Biochemist: The target is an HPt domain-containing protein: MPAYRHIDPAVLFQATGHDLEMFRTLSQTYLDTSPAMFAHVEQAVRGGVAQAIVHSCHTLRGTVALLGASALVARLAELEHLVRHHGMAAAGWLDETAALVDAVALEVRRSMLDYTGAQA

The starting binder is a nanobody: QVQLVESGGGLVQAGGSLRLSCAASGSSFSIYAMGWYRQAPGKQRELVAAIILLDIPRYGDFVKGRFTISRGNAKNTVYLQMNSLSVEDTAVYYCAALVMRDDEPQGYYWGQGTQVTVSS

Co-folded model of the target and the binder:
Amino acid sequence: MPAYRHIDPAVLFQATGHDLEMFRTLSQTYLDTSPAMFAHVEQAVRGGVAQAIVHSCHTLRGTVALLGASALVARLAELEHLVRHHGMAAAGWLDETAALVDAVALEVRRSMLDYTGAQA
Amino acid sequence: QVQLVESGGGLVQAGGSLRLSCAASGSSFSIYAMGWYRQAPGKQRELVAAIILLDIPRYGDFVKGRFTISRGNAKNTVYLQMNSLSVEDTAVYYCAALVMRDDEPQGYYWGQGTQVTVSS
């Protein structure tokens, strides 16, 4: 198995009870929905509304935790914490996190090929 | 701990319809995906349908168009509307849910199954 830098597909695979059909289904659903989920985070951060930021981050964080995307989980948790206590996002957070979201999506696509046993 | 209770199975003539329901109960949990698998005698268990992230339906490859999964108004309840049934749909149908606690996957929980028998 190729190394993964941004996800741990074993987390999702174990969570499905080693069901490849569900692993593929959940992975594809993440790919289909994550652009909209991150767009909600971006809108909330740009709007500066603390409650919207916390809600949108919490929703995305739960989804990416299932992928074993621990760095992205930590980035989202950090934003929630900062907003709750200081009312603002750190400069550069959106650009850095967008790059990580893209990297996660690329690895999710690769994991589907690696795990399903079908030729790519 | 999470318990799944399904109902709605039974005997139906080919071409007929059935509606299955499943409700999850317990404390301190959320559901990432909930739906149905089936297993006919001598065959492997296969995914029928699931709702992911509360409102995203997904279907097994064989089911498209004939079955519809939906959320009920009651929390953690799903329905499977099964139309145009054929003898090949005869199986035990199991409710299953991927359960989360504190953003950590807890694995799949399963109901006891409900028999669906389609007669010609």

Where do they meet?

Structural biologist: On a mostly helical surface. Numbering each chain sequentially, the binder's CDR1 covers target Leu26, Thr63 and Leu66, CDR2 lies around target Thr29, and CDR3 reaches target Ala15, Arg61 and Leu66. Framework Tyr37 and Leu47 meet target Asp19, Glu21 and Met22. All structures and outcomes here are computed predictions, with no binding measured.

Biochemist: What does D103M/Q106E do to the binder?

Structural biologist: Asp103 forms a salt bridge with target Arg61, while Gln106 has no stable contact. The design ranks better and becomes the parent. Met103 lies against target His58, Arg61 and Gly62, and Glu106 stays unengaged. Broader packing may outweigh the lost charge pair, though both changes arrive together.

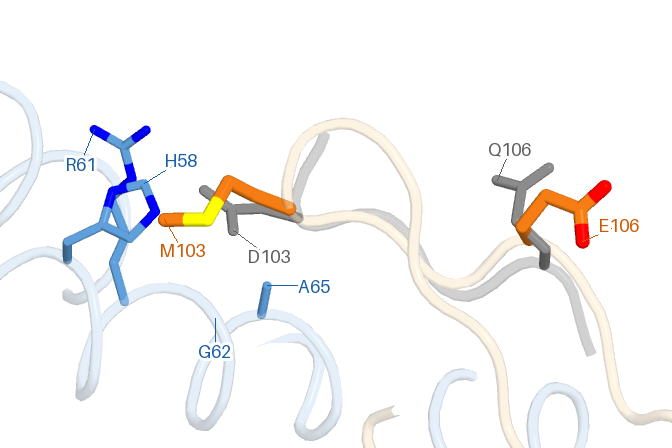
D103M/Q106E near target His58, Arg61 and Gly62, with old side chains gray, new ones orange and target residues blue. Dashes in these pictures mark polar contacts in a single prediction; a bond that most other predictions lack is treated as absent in the text.

Biochemist: And Y32Q/P105A on that parent?

Structural biologist: Tyr32 covers target Leu26, Thr63 and Leu66; Pro105 touches Ala15 and Leu66. Predicted affinity falls sharply. Gln32 keeps only Leu66, and Ala105 merely grazes its partners, so both probably give up nonpolar packing.

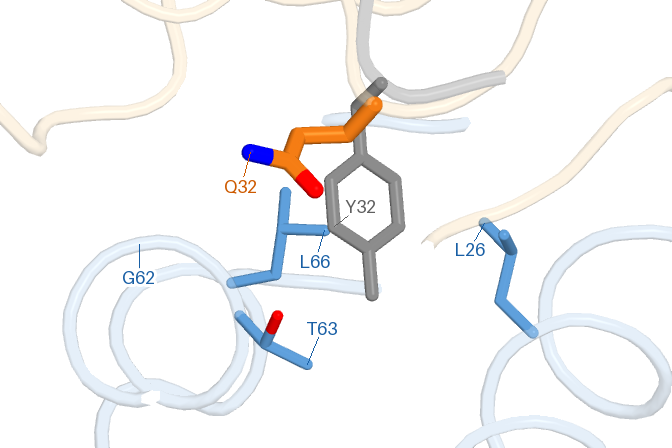
Y32Q beside target Leu26, Thr63 and Leu66.

Biochemist: What about R58N?

Structural biologist: Arg58 rests on target Thr25 and Thr29, hydrogen-bonds to Thr29 and pairs with Asp32. The design ranks worse. Asn58 retains just Thr25, presumably lacking the reach and charge for the rest.

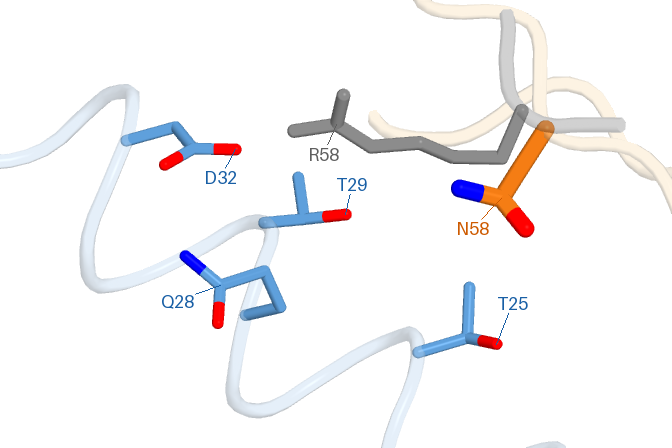
R58N beside target Thr25, Thr29 and Asp32.

Biochemist: How does M100Y/M103Q fare?

Structural biologist: Met100 touches target Leu66, and Met103 spans His58, Arg61 and Gly62. The modelled interface deteriorates greatly. Tyr100 hydrogen-bonds to the Gly62 backbone and Gln103 to Arg61, but Gln103 packs only against His58. The new bonds may not repay the cost of taking polar groups out of water.

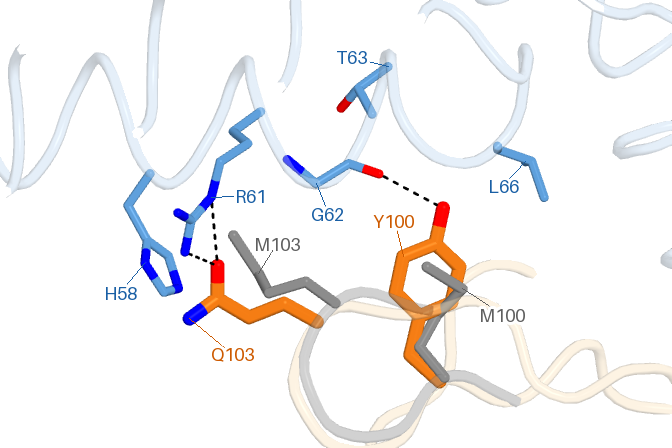
M100Y/M103Q near target His58, Arg61, Gly62 and Leu66.

Biochemist: And M103D/Y108W?

Structural biologist: Met103 covers the patch around target Arg61, and Tyr108 touches target Thr16. Predicted affinity falls. Asp103 regains its salt bridge, while Trp108 contacts target Met22 instead of Thr16. Losing methionine's packing is a plausible cause, but tryptophan's share is unresolved.

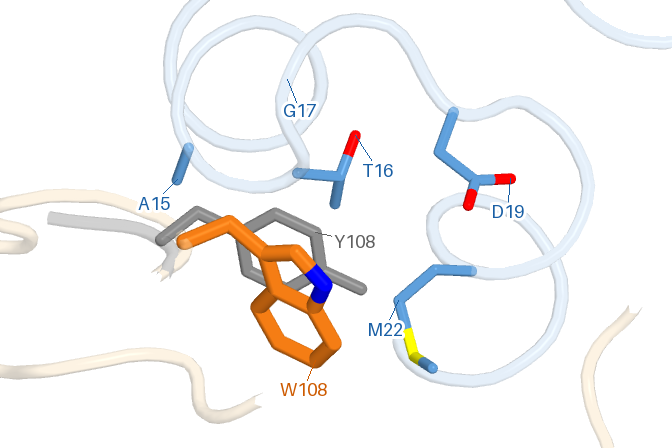
Y108W near target Thr16 and Met22.

Biochemist: What happens with R58T?

Structural biologist: Arg58 links target Thr25, Thr29 and Asp32. This design ranks worse. Like asparagine, threonine reaches only Thr25, suggesting that a short, neutral side chain cannot replace a long, positive one here.

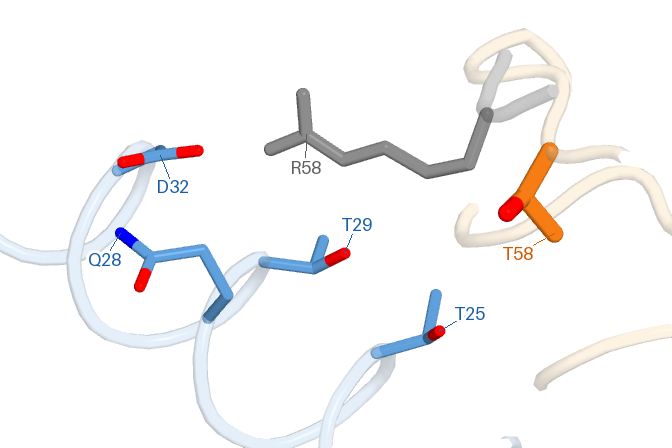
R58T beside target Thr25, Thr29 and Asp32.

Biochemist: And A50M?

Structural biologist: Ala50 only brushes target Met22. The modelled interface deteriorates. Met50 does pack against Met22, but binder Tyr37 loses its packing with target Asp19, and binder Leu47 its backbone hydrogen bond to target Glu21. The extra bulk may displace these framework contacts.

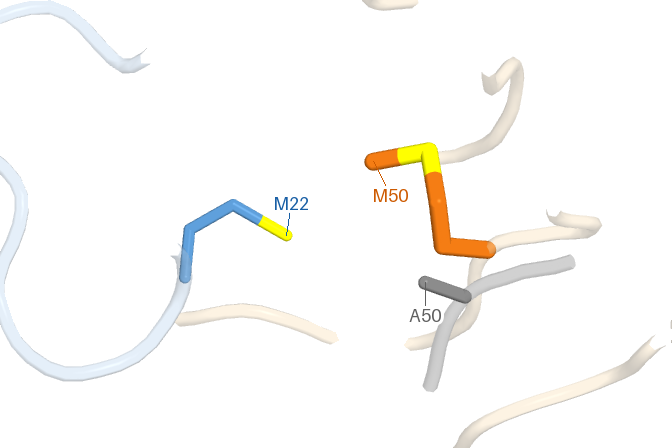
A50M beside target Met22.

Biochemist: What comes of I56H/P105I?

Structural biologist: Ile56 touches target Thr29, and Pro105 meets Ala15 and Leu66. Predicted affinity falls. His56 adds target Thr33 and Ile105 keeps both partners, so the contacts do not explain it. Proline's restraint on the loop could matter.

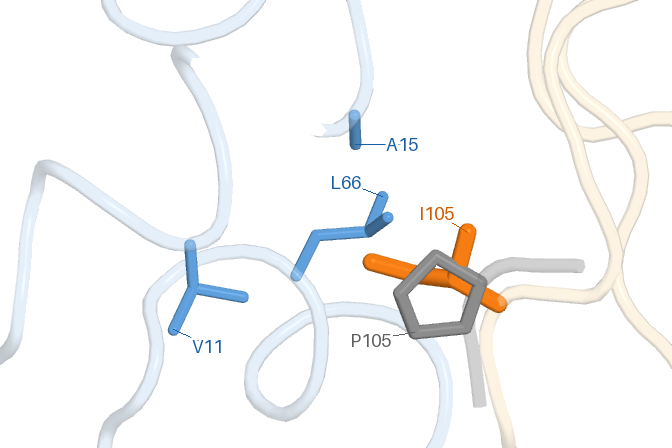
P105I near target Val11, Ala15 and Leu66.

Biochemist: How about M100I/M103D?

Structural biologist: Met100 sits against target Leu66, and Met103 against His58, Arg61 and Gly62. The design ranks far worse. Ile100 keeps Leu66, while Asp103 engages only Arg61, salt bridge included. Narrower coverage at 103 and a branched side chain at 100 may both contribute.

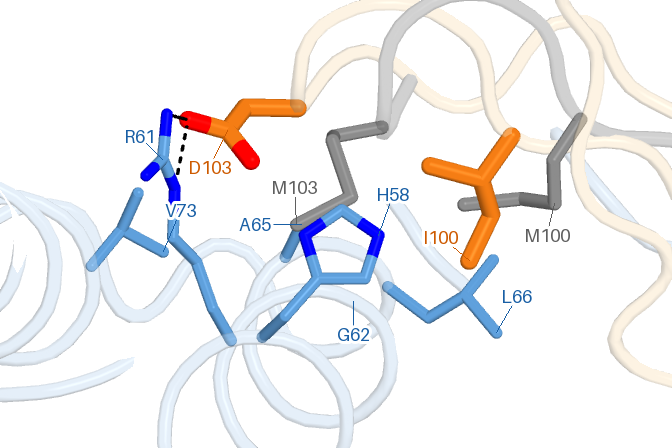
M100I/M103D near target His58, Arg61, Gly62 and Leu66.

Biochemist: And I52H/R58N?

Structural biologist: Ile52 lies on target Leu26 and Thr29, near Arg58's contacts with Thr25, Thr29 and Asp32. Predicted affinity falls steeply. The binder cannot be placed reliably, so new contacts are unknown. Removing a hydrophobic contact and a salt bridge together may leave CDR2 poorly anchored.

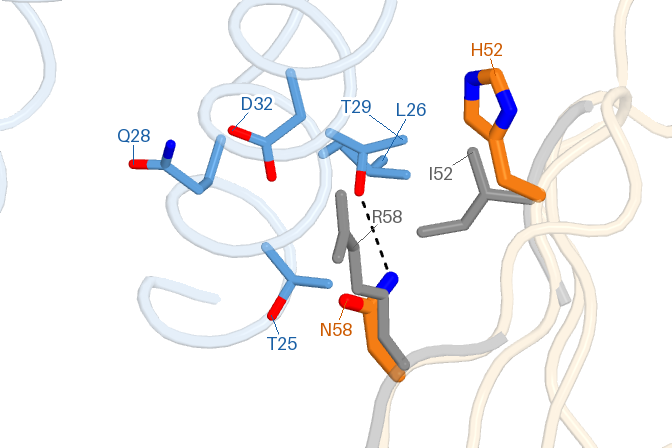
I52H/R58N with target Leu26, Thr29 and Asp32.

Biochemist: What does Y32T/I56P do?

Structural biologist: Tyr32 spans target Leu26, Thr63 and Leu66, and Ile56 meets Thr29. It ranks far worse, and the binding geometry is uncertain. Threonine is probably too small to replace the ring, and proline may distort CDR2.

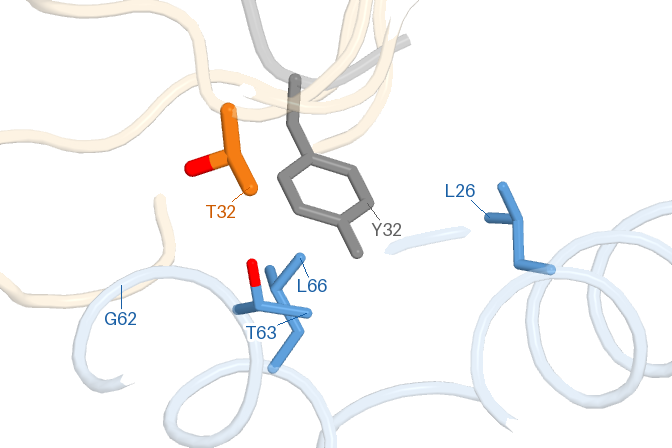
Y32T with target Leu26, Thr63 and Leu66.

Biochemist: And L53S/M103K?

Structural biologist: Leu53 skims target Thr33, Met37 and Thr63; Met103 covers His58, Arg61 and Gly62. The modelled interface deteriorates. Ser53 has no lasting contact, and Lys103 puts a positive charge near Arg61. Repulsion is a likely contributor, though serine may also cost something.

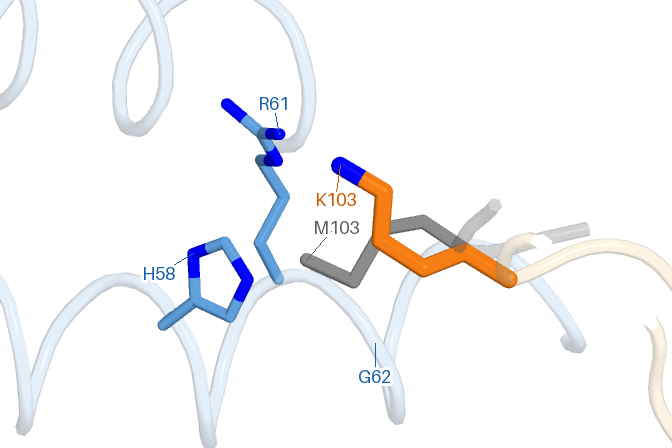
M103K beside target His58, Arg61 and Gly62.

Biochemist: How does Y32F/A50M compare?

Structural biologist: Tyr32 contacts target Leu26, Thr63 and Leu66, while Ala50 hardly reaches Met22. It ranks worse. Phe32 keeps all three partners and Met50 presses against Met22. Since A50M alone also ranks worse, this says little about the missing hydroxyl.

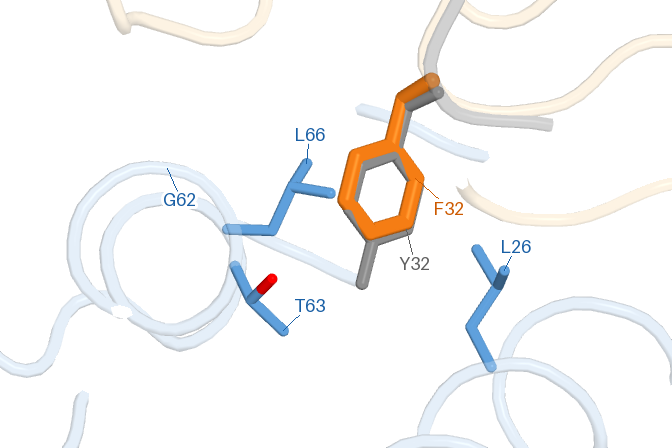
Y32F beside target Leu26, Gly62, Thr63 and Leu66.

Biochemist: What about M100Y alone?

Structural biologist: Met100 touches just target Leu66. Predicted affinity falls. Tyr100 keeps that contact and adds packing and a hydrogen bond to the target's Gly62 backbone. Those gains do not explain the result; perhaps the rigid ring fits less easily than methionine.

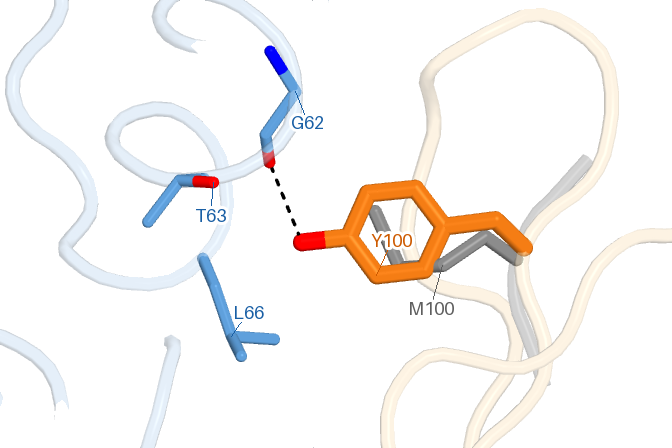
M100Y near target Gly62 and Leu66.

Biochemist: And Y32F/M103D?

Structural biologist: Tyr32 rests on target Leu26, Thr63 and Leu66, and Met103 on His58, Arg61 and Gly62. The modelled interface deteriorates markedly. Phe32 preserves the ring contacts, while Asp103 hydrogen-bonds to His58 and pairs with Arg61. Polar bonds again seem a poor exchange for methionine's packing, and losing the hydroxyl may add to the cost.

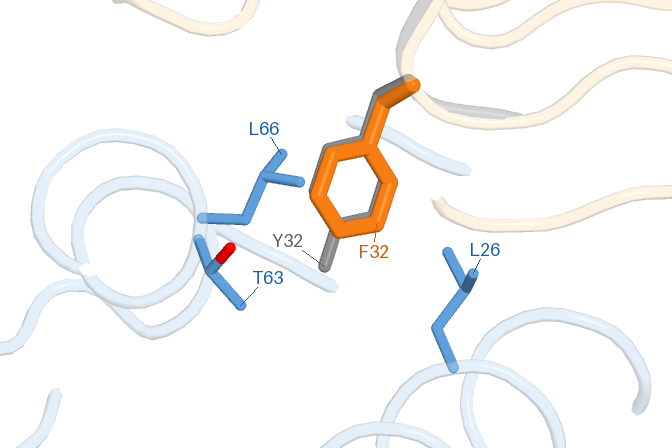
Y32F against target Leu26, Thr63 and Leu66.

Biochemist: What happens with Y108T?

Structural biologist: Tyr108 leans on target Thr16. Predicted affinity rises, and this design becomes the parent. Thr108 makes two hydrogen bonds to the backbone of target Ala15, one through its own backbone and one through its side chain. Binder Leu98 gains target Thr16, although Met100 leaves target Leu66. The smaller residue probably lets the backbones approach.

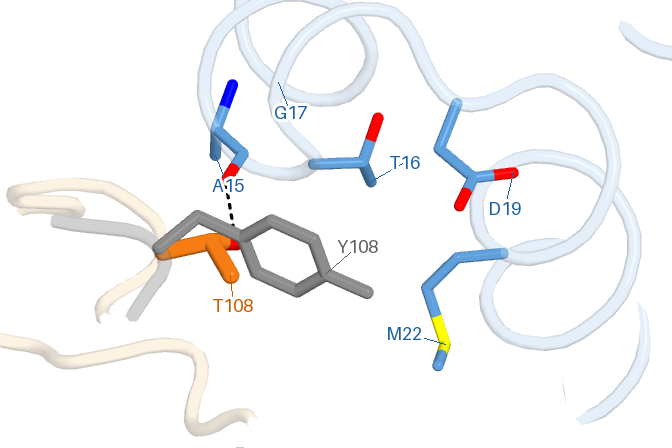
Y108T near target Ala15 and Thr16.

Biochemist: And M103E/G107V on this parent?

Structural biologist: Met103 now touches target His58 and Arg61, and Gly107 grazes Ala15. The design ranks far worse, with no dependable placement of the binder. Glutamate may sacrifice packing, and valine may crowd the backbone beside binder Thr108.

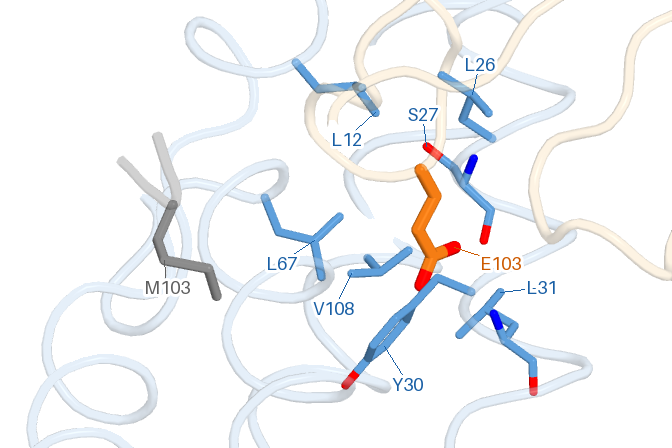
M103E laid onto the parent's pose, with target Leu26, Tyr30 and Leu67 among the residues drawn.

Biochemist: What about R58N/L98Y?

Structural biologist: Arg58 holds target Thr25, Thr29 and Asp32; Leu98 nestles among Ala15, Thr16 and Leu66. Predicted affinity falls a long way. Asn58 keeps only Thr25, and Tyr98 meets Thr16 and Met22, leaving Ala15 and Leu66. The larger ring may compound the loss seen with R58N alone.

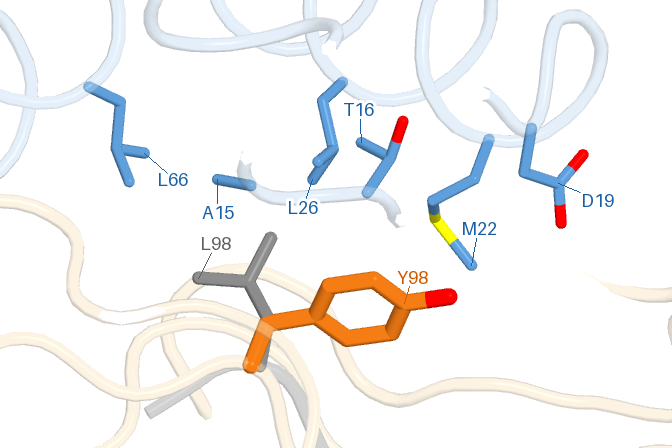
L98Y among target Ala15, Thr16, Met22 and Leu66.

Biochemist: And Y32M/I56L?

Structural biologist: Tyr32 covers target Leu26, Thr63 and Leu66, and Ile56 touches Thr29. The modelled interface deteriorates. Met32 retains only Leu66, Leu56 just brushes Thr29 and Thr33, and binder Arg58 loses its salt bridge. Shape seems to matter as well as hydrophobicity.

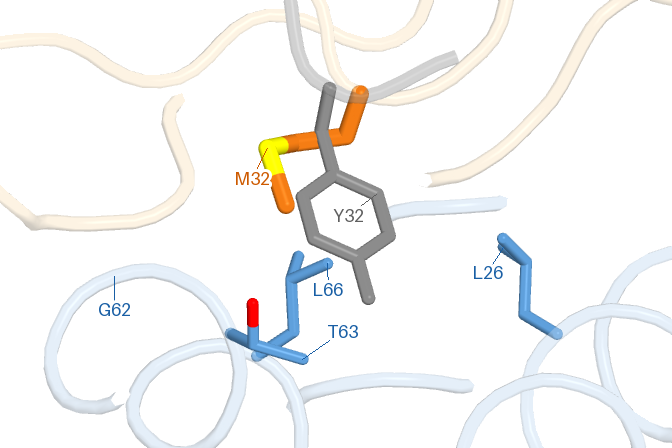
Y32M beside target Leu26, Thr63 and Leu66.

Biochemist: Which design ranks best overall?

Structural biologist: The one carrying D103M/Q106E/Y108T, which ranks far better than the start and has a confidently predicted interface. Its sequence is: QVQLVESGGGLVQAGGSLRLSCAASGSSFSIYAMGWYRQAPGKQRELVAAIILLDIPRYGDFVKGRFTISRGNAKNTVYLQMNSLSVEDTAVYYCAALVMRDMEPEGTYWGQGTQVTVSS

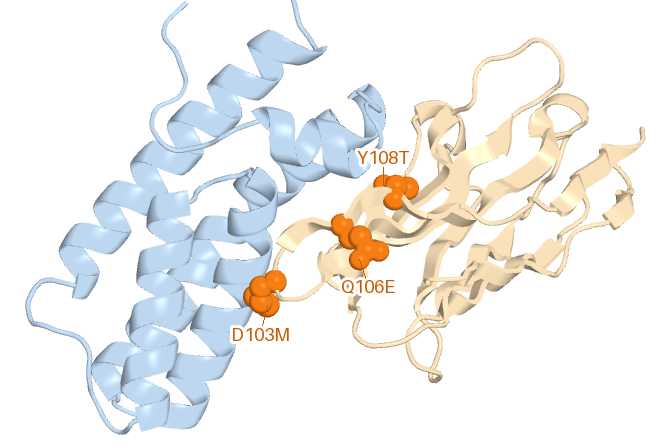
The final complex, with the target pale blue, the binder pale orange and the D103M/Q106E/Y108T side chains as orange spheres.

Biochemist: So what does this target want from a binder?

Structural biologist: The predictions favor a nonpolar core, with binder Tyr32, Ile52, Leu98 and Pro105 over target Leu26 and Leu66, Ile56 on target Thr29, and an uncharged, flexible Met103 along target His58 and Arg61. These preferences come from paired changes, so individual contributions remain uncertain.

Single changes support two polar anchors: a long, positive Arg58 reaching target Thr29 and Asp32, and a small Thr108 bonding to the backbone of target Ala15. They also favor methionine over tyrosine at binder position 100, and a small Ala50, which seems to let framework Tyr37 and Leu47 keep their contacts.

The predictions disfavor shortening Arg58, losing the ring at 32, placing either charge at 103, and adding bulk at 50, 98 or 100, even when the replacement makes new contacts.